Client: My target is ArbA, the extracellular exo-alpha-(1->5)-L-arabinofuranosidase of Cellvibrio japonicus. The site is built mostly from loops, with some strands, and mixes aromatic, charged and glycine residues.

The target sequence is: KQVDVHDPVMTREGDTWYLFSTGPGITIYSSKDRVNWRYSDRAFGTEPTWAKRVSPSFDGHLWAPDIYQHKGLFYLYYSVSAFGKNTSAIGVTVNKTLNPASPDYRWEDKGIVIESVPQRDLWNAIDPAIIADDHGQVWMSFGSFWGGLKLFKLNDDLTRPAEPQEWHSIAKLERSVLMDDSQAGSAQIEAPFILRKGDYYYLFASWGLCCRKGDSTYHLVVGRSKQVTGPYLDKTGRDMNQGGGSLLIKGNKRWVGLGHNSAYTWDGKDYLVLHAYEAADNYLQKLKILNLHWDGEGWPQVDEKELDSYISQRLK

The starting nanobody is: DVQLVESGGGLVQPGGSLRLSCAASGRTFSSYVVGWFRQAPGKEREFIGAISGSGESIYYAVSEKGRFTISRDNSKNTLYLQMNSLRPEDTAVYYCAADQYFGKYSFGDSDYWGQGTLVTVSS

Predicted starting complex, target first:
């Protein structure tokens, strides 16, 4: 049985898996087997108090979560924004446990990590994803349209940029210099996620447009770098800051708009986690967990036939 | 497809209460996140709150904390908004909406919206 989710990320606490999804309050599901999911909780019972100040058009949906475990705490990053605008911010809320039955279960919102302001910033503060480098420094990647995807150092408590700040551009698509800075523009790139594997950091990015039912063009590309800060190069050696990006997977007639992935190593195996819109079910978004394989040159591969099987068939 | 029809609006005095209903027809109502919005004259549409398909999760805008209660009855395919302690600034057309897609652009032009019911709070 498939779970209706958008922008899925997941983590494990003990023997329980937790799945986080875009939606009102950030919906949380739990599972013992990653196949059978049940509602667990929401991270927010009311919107963050600063949401309407940042985004006057805010419609109640918190977007694009990422979940990160660090020193015994769970950090849930989330986005406040509105369609077509970079009046946005990424916030973070923290919990000691994901088990709602625990007396220690309490989401404590730590507020805004970063905020984008039209005309001031040529980037959009949404779509966070956390990666720790080989030296233990924790970084946040983020971005959607505008000037593309960025990466910056987080401070020691993971709630703000480090001091002194360190920011890097990690991927972008061409944007006309004639485009007004307040407009998203034609550079259709968003939703970074970085996975460390072997000698490389792999940057996954979503190109195209989500959220258009059968007209969605969303698909995944990948590049890699020996440094978390880049440059991220595709299979042909082209820099992702200059339009590089090697296709990893795109949709088919049945499954459209694949994107906004996360990627994990669990029990010695690598997985790609994402959503896809199911044509036969009015393009409702469904969870996909796909095996992530590696070719002889160290590039990730996905078997597109796995799109047509349900996750229970893949994990048993 | 889902059709949504709001009802229960009308004239109420400040401090009063009103219960709005949103009747749904069409595809399975319980599979949609549904929410309430309002729009006062000359203002942008304002989010009030949303409730999950099962009814187990309810999410409210901060501005409506404690005065409004959202509920649903899936056996009757109906969404409710109980409004208490009404103020003149609550005067607006109230809309229900069903979210077919849980994306960055939820409750947009491609979602299902009702035609609205007018609530006037005046002495």
């Amino acid at each position: 049985k498939q779970v209706d989710v958008h922008d899925p990320v997941m983590t494990r606490e003990g023997d329980t898996w937790y799945l986080f999804s875009t939606g009102p309050g950030i919906t949380i599901y739990s599972s013992k087997d990653r196949v059978n999911w049940r509602y667990s909780d929401r991270a927010f019972g009311t919107e963050p108090t600063w949401a309407k100040r940042v985004s006057p058009s805010f419609d109640g949906h918190l977007w694009a979560p990422d979940i990160y475990q660090h020193k015994g705490l769970f950090y849930l990053y989330y986005s406040v924004s509105a369609f077509g605008k970079n009046t946005s911010a990424i916030g973070v809320t923290v919990n000691k446990t994901l088990n709602p039955a625990s007396p220690d279960y309490r989401w404590e919102d730590k507020g805004i990590v970063i905020e984008s302001v039209p005309q001031r910033d040529l980037w959009n503060a949404i779509d966070p994803a956390i990666i720790a480098d080989d030296h233990g420094q924790v970084w946040m990647s983020f971005g959607s349209f505008w000037g593309g995807l960025k990466l910056f150092k987080l401070n020691d408590d993971l709630t703000r940029p480090a001091e002194p700040q360190e920011w890097h551009s990690i991927a972008k698509l061409e944007r006309s210099v004639l485009m007004d800075d307040s407009q998203a523009g034609s550079a259709q790139i968003e939703a970074p996620f970085i996975l460390r594997k072997g000698d490389y950091y792999y940057l996954f990015a979503s190109w195209g447009l989500c959220c258009r039912k059968g007209d969605s063009t969303y698909h995944l590309v990948v590049g890699r770098s020996k440094q978390v800060t880049g440059p991220y190069l595709d299979k042909t050696g082209r820099d992702m800051n200059q339009g590089g990006g090697s296709l990893l997977i795109k949709g088919n007639k049945r499954w459209v708009g694949l994107g906004h992935n996360s990627a994990y190593t669990w029990d010695g195996k690598d997985y790609l986690v994402l959503h896809a819109y199911e044509a036969a079910d009015n393009y409702l978004q469904k969870l996909k967990i796909l095996n992530l394989h590696w070719d002889g040159e160290g590039w990730p591969q996905v078997d597109e036939k796995e799109l047509d099987s349900y996750i229970s068939q893949r994990l048993k | 497809d889902v059709q949504l029809v709001e009802s229960g609006g009308g004239l109420v005095q400040p401090g009063g209460s009103l219960r709005l209903s949103c009747a749904a027809s069409g595809r399975t109502f319980s599979s949609y996140v549904v929410g309430w919005f309002r729009q006062a004259p000359g203002k942008e549409r304002e989010f009030i709150g949303a409730i999950s398909g099962s009814g187990e999760s309810i999410y409210y805008a901060v501005s409506e904390k404690g005065r409004f209660t959202i509920s649903r009855d899936n056996s009757k395919n109906t969404l409710y908004l109980q409004m208490n302690s009404l103020r003149p600034e609550d005067t607006a057309v109230y809309y229900c909406a069903a979210d077919q897609y849980f994306g960055k652009y939820s409750f947009g032009d491609s979602d299902y919206w009702g035609q609205g019911t007018l609530v006037t709070v005046s002495s």

Consultant: All the structures here are computed, as is every verdict on binding, and nothing is measured. Numbering runs sequentially along each chain, without an antibody scheme.

Client: The first trial makes F102W, K104S and Y105R in the binder's CDR3. What happens?

Consultant: It ranks lower than the start, which remains the parent sequence. No reliable pose emerges. In the parent, binder K104 forms salt bridges with target D127 and E190, and binder Y105 lies against target F83, C210 and C211. Losing that charge and that ring plausibly costs something.

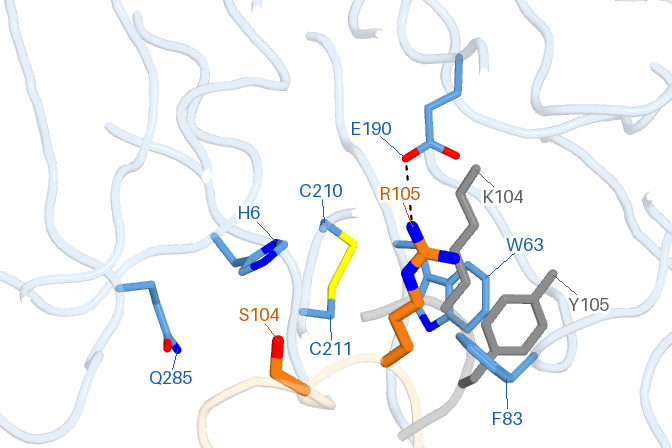
K104S and Y105R are shown near target W63, F83 and E190, with old side chains gray, new ones orange and target residues blue. The close-ups each come from a single predicted structure, whose polar contacts are dashed; some don't hold up in repeat predictions, and the text doesn't count them.

Client: What about F102W with E56D in CDR2?

Consultant: That is a predicted loss. Originally binder E56 touches target Y39, and binder F102 rests on target Q285. Aspartate shortens one side chain and tryptophan enlarges the other, but the variant's placement is too uncertain to blame either.

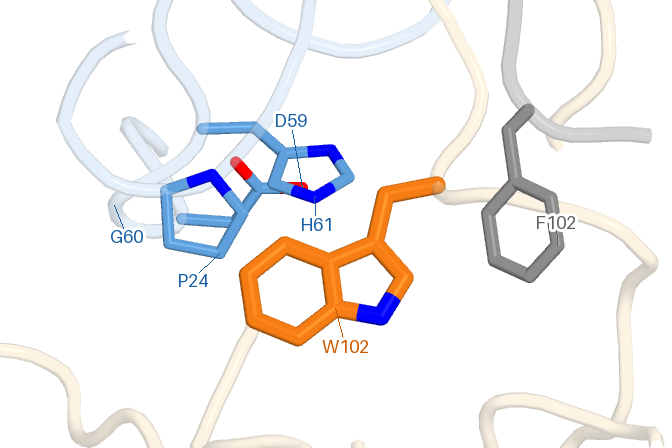
F102W is shown with target P24, D59, G60 and H61.

Client: And F102W with K104Q?

Consultant: It is predicted to bind worse, again without a dependable pose. Glutamine can hydrogen-bond but has no charge, so it probably cannot replace lysine beside target D127 and E190.

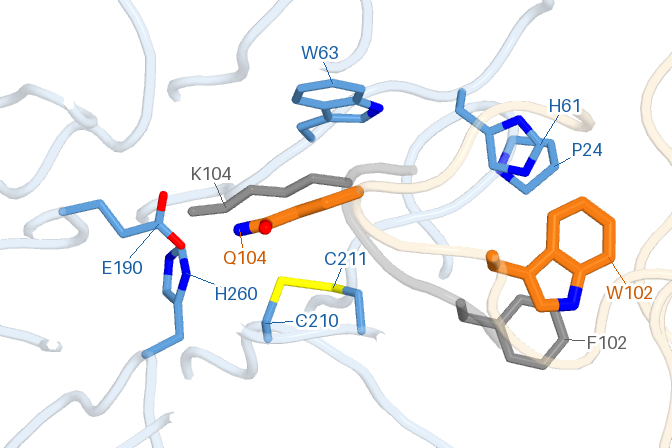
K104Q and F102W are shown with target H61, W63, E190 and H260.

Client: Suppose F102W comes with the framework edit V62Y?

Consultant: The pair ranks lower. Binder V62 normally sits against target E47 and T49, where tyrosine would add considerable bulk. The modelled complex is too doubtful to show whether that is the cause.

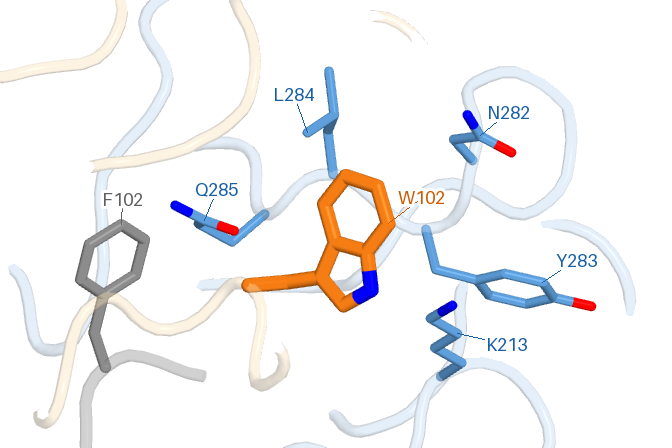
F102W is shown with target K213 and N282 through Q285.

Client: How does F102W fare with S106T, also in CDR3?

Consultant: It brings a large predicted gain and becomes the parent sequence. Where phenylalanine met target Q285, binder W102 now lies on target T22, G23, P24 and H61 and hydrogen-bonds to the G23 backbone. Binder residue 106 trades its bond to target H61 for packing against F83. Tryptophan's broad ring and NH may suit this glycine-containing loop, but it is also in the four earlier losses, so the credit belongs to the pair.

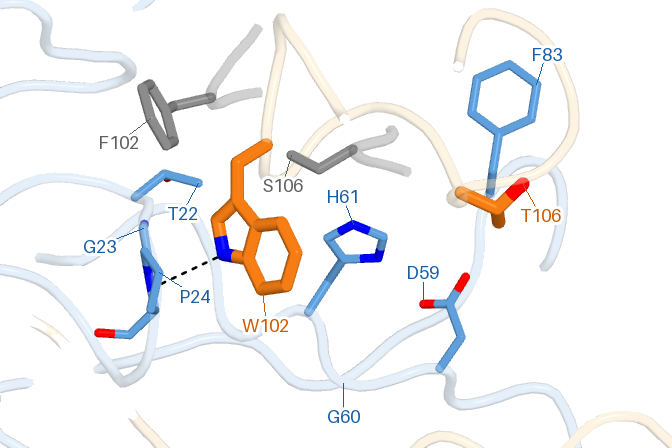
F102W and S106T are shown with target T22, G23, P24, H61 and F83.

Client: Next come Y59F in CDR2 and Y105H, T106S and F107W in CDR3.

Consultant: The modelled interface improves, and all four carry forward. Without its hydroxyl, binder residue 59 loses a bond to the target G60 backbone but stays nestled among target P24, G25, F44 and L62. Binder W107 reaches target D59, whereas phenylalanine had no stable partner. Binder H105 keeps target F83 and C211 but drops R212, and binder S106 leaves F83. No single edit is isolated, though threonine at 106 is evidently dispensable here.

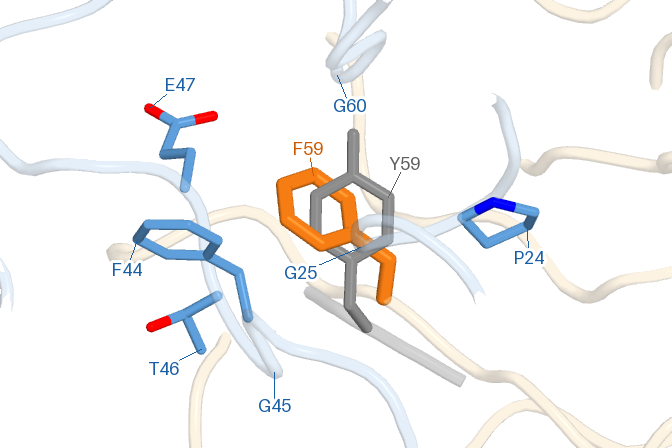
Y59F is shown with target P24, G25, F44, E47 and G60.

Client: What if tyrosine fills three of those places, through F59Y, H105Y and W107Y?

Consultant: Together they are expected to hurt, so the parent sequence stays. All three tyrosines make hydrogen bonds: binder Y59 to target G60, Y105 to target C211 and R212, and Y107 to target H61. Meanwhile binder W102 loses its bond to target G23 and its contact with P24, and binder K104 comes off target W63. New hydrogen bonds may not repay disturbance nearby.

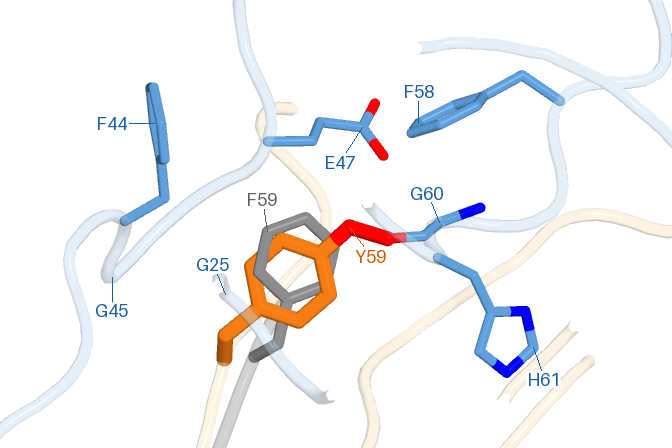
F59Y is shown with target G25, F44, E47 and G60.

Client: What do A50F and S52L do in CDR2?

Consultant: The modelled interface deteriorates. Binder A50 only grazes target P24, whereas F50 covers target P24 and G60. Binder residue 52 moves from target P24 to T27 and Y39. Elsewhere, CDR1 loses contacts with target N282 and L284, suggesting that the added bulk nudges the binder out of position.

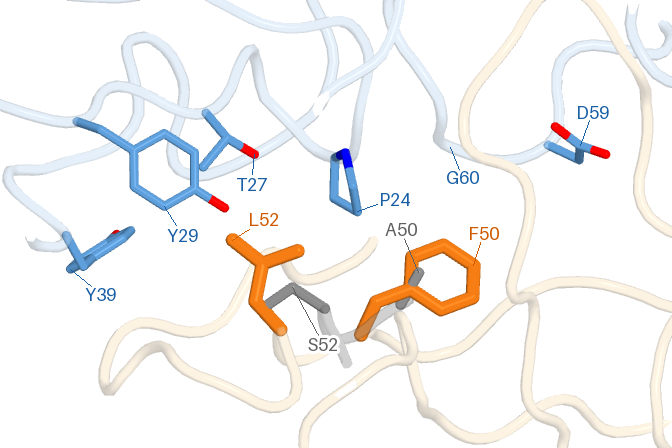
S52L and A50F are shown with target P24, T27, Y39 and G60.

Client: And R27F in CDR1 with E64V in the framework?

Consultant: This trial ranks lower. Both edits swap a charged residue for a hydrophobic one, but neither position holds a lasting target contact before or after. Packing is gained and lost elsewhere, and the contacts offer no clear explanation.

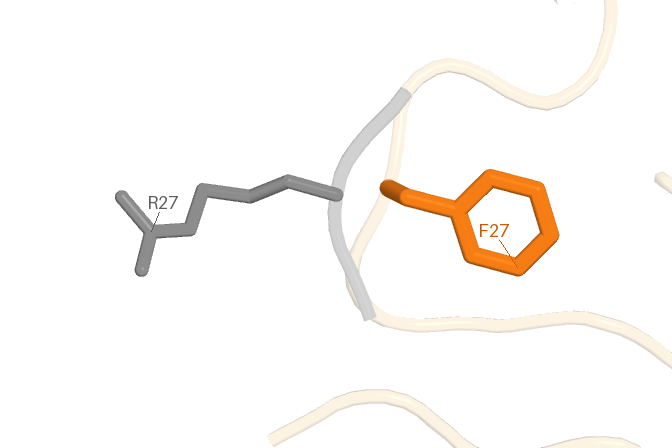
R27F is shown with no target residue close enough to draw.

Client: What about R27F with V62Y?

Consultant: That is also predicted to bind worse. Binder Y62 adds target T49 to valine's contact with E47, and binder F27 still has no partner. However, binder F37 loses target D59 and binder S52 loses target P24. Both trials containing V62Y rank lower, though neither tests it alone.

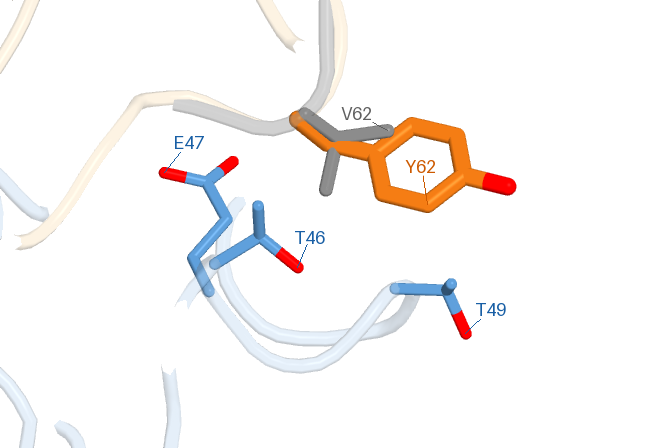
V62Y is shown with target T46, E47 and T49.

Client: Now R27F and E64V come with S106K. How does that compare?

Consultant: There is a slight predicted gain, making this the parent sequence. Binder K106 leans on target F83, where serine had no steady contact, perhaps because lysine's long hydrocarbon stem can reach the ring. Binder H105 loses that same ring. Since the other two edits rank lower without it, S106K appears to supply the benefit in this setting.

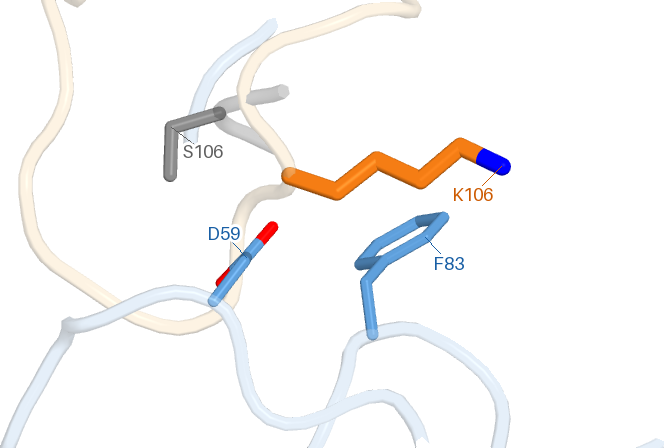
S106K is shown with target D59 and F83.

Client: What follows from S31Y in CDR1, with D99E and K106S in CDR3?

Consultant: A large predicted loss, with no trustworthy pose. In the parent, binder S31 touches target L284, binder D99 hydrogen-bonds to target H61, and binder K106 meets target F83. All three contacting side chains change at once, so this trial alone cannot assign the damage.

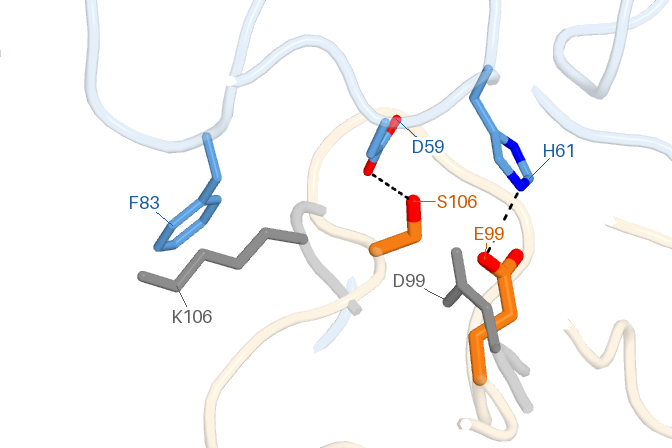
K106S and D99E are shown with target D59, H61 and F83.

Client: And just S31Y and K106S?

Consultant: That is predicted to bind better and becomes the parent sequence. Binder Y31 spreads across target D281, N282 and L284 and hydrogen-bonds to D281. Nearby, binder T28 and Y32 gain bonds to target N282 and K213, respectively. Binder S106 merely brushes target F83, so tyrosine seems the likelier contributor, though it is not isolated. D99E is isolated, however: it alone separates this design from the previous large loss.

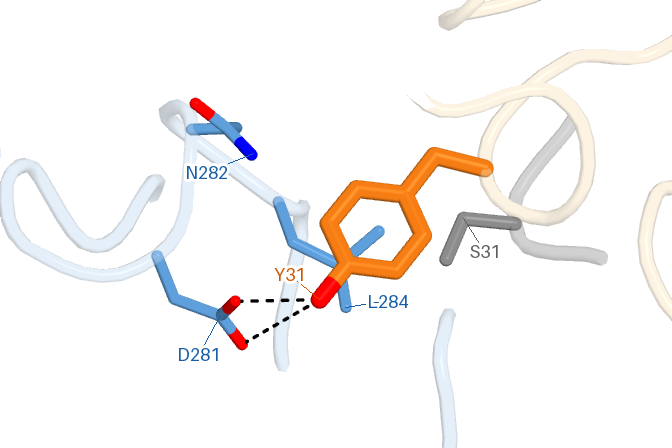
S31Y is shown with target D281, N282 and L284.

Client: D99E and K104R both preserve charge. How do they do?

Consultant: The modelled interface deteriorates sharply. Binder R104 retains lysine's contacts with target W63, D127, E190 and H260 and adds a salt bridge to D7. Binder E99 bonds to target H61, which aspartate hardly reaches. Yet binder T28 and Y31 lose their bonds to target N282 and D281. The longer side chains may fit locally at the expense of CDR1.

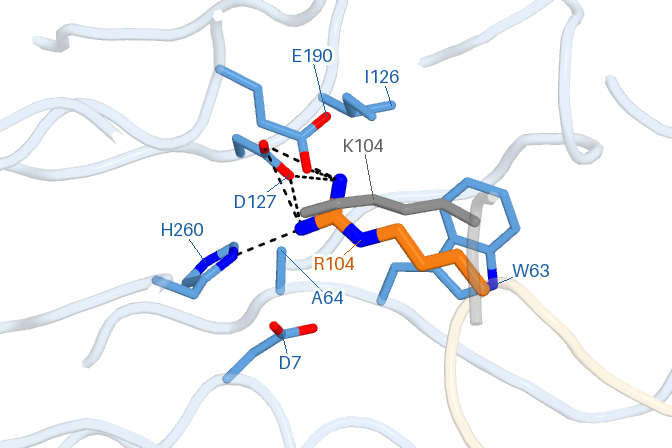
K104R is shown with target D7, W63, D127, E190 and H260.

Client: What about S52T with D99Q?

Consultant: It ranks far lower. Binder T52 touches target P24 just as serine does, and binder Q99 bonds to target H61, but CDR1 loses contacts with target N282 and K213. Glutamine is as long as glutamate and neutral, which hints that length at 99 is the problem, although S52T may contribute.

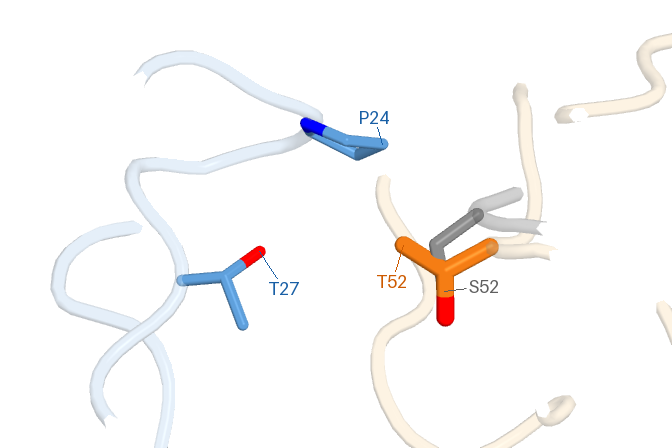
S52T is shown with target P24 and T27.

Client: What does W102H do by itself?

Consultant: The ranking is essentially unchanged, and the parent sequence keeps tryptophan. Histidine still lies against target T22 and G23, gives up G60 and H61, and hydrogen-bonds to target D4, Q285 and the T22 backbone. The smaller ring seems to make up in polar contacts what it loses in packing.

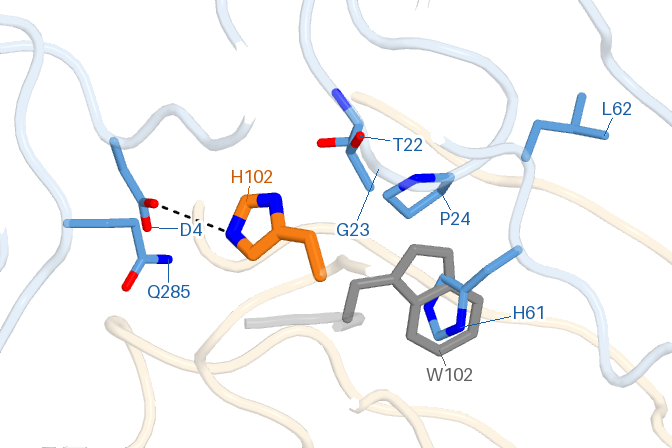
W102H is shown with target D4, T22, G23 and Q285.

Client: And W107Q alone?

Consultant: It ranks about level and is not carried forward. By now binder W107 only skims target L209 and R212, while glutamine settles against target F83. Tolerance of such different side chains suggests that this position bears little load.

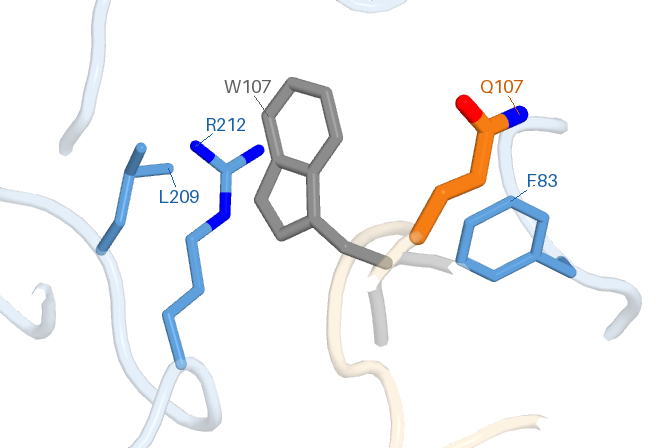
W107Q is shown with target F83, L209 and R212.

Client: What happens with D99E, W102S and K104S?

Consultant: The design is predicted to bind far worse, and its pose shifts. Binder S102 bonds to target Q285 instead of covering T22 and G23. Binder S104 loses the salt bridges to target D127 and E190, and CDR1 loses its bonds to target D281 and N282. Binder E99 again bonds to target H61. Removing a ring and a charge probably hurts, but D99E could account for much of the loss.

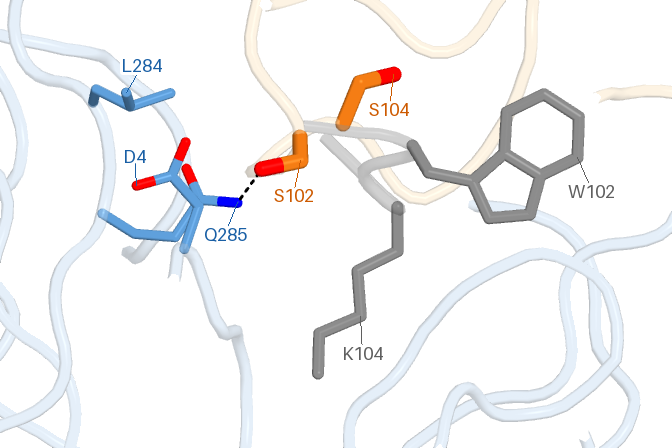
K104S and W102S are shown with target D4, L284 and Q285.

Client: Which design is best overall?

Consultant: The one from the trial with only S31Y and K106S. It ranks far higher than the start and has a confidently predicted interface. It carries R27F, S31Y, Y59F, E64V, F102W, Y105H and F107W, with serine restored at 106.

Its sequence is: DVQLVESGGGLVQPGGSLRLSCAASGFTFSYYVVGWFRQAPGKEREFIGAISGSGESIFYAVSVKGRFTISRDNSKNTLYLQMNSLRPEDTAVYYCAADQYWGKHSWGDSDYWGQGTLVTVSS

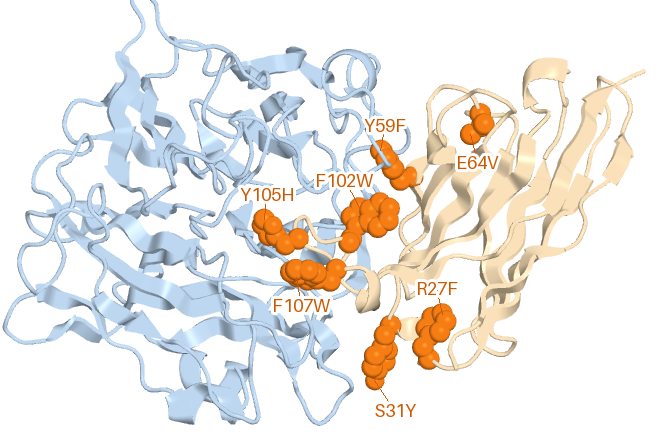
The whole final complex is shown with the target pale blue, the binder pale orange and side chains that differ from the start as orange spheres.

Client: So what does this target want from a binder?

Consultant: The predictions favor aromatic side chains on several patches. Binder Y31 covers target D281, N282 and L284, binder F59 fits among target P24, F44 and L62, and the unedited binder Y101 meets target H6, K213 and Y277. At binder 102, a ring that can hydrogen-bond, tryptophan or histidine, suits target T22 and G23.

They also favor keeping lysine at binder 104, facing acidic target D127 and E190, although its replacements all come with other edits. Backbone bonds from binder I58 and Y60 to target R42, G45 and E47 appear in both the starting and final designs. Binder 107 looks more forgiving.

The predictions argue against lengthening binder D99 and, less firmly, against adding bulk at binder 50, 52 or 62. Several such variants gain a local contact yet rank lower, so the favored edits are those that leave CDR1, CDR2 and CDR3 engaged together.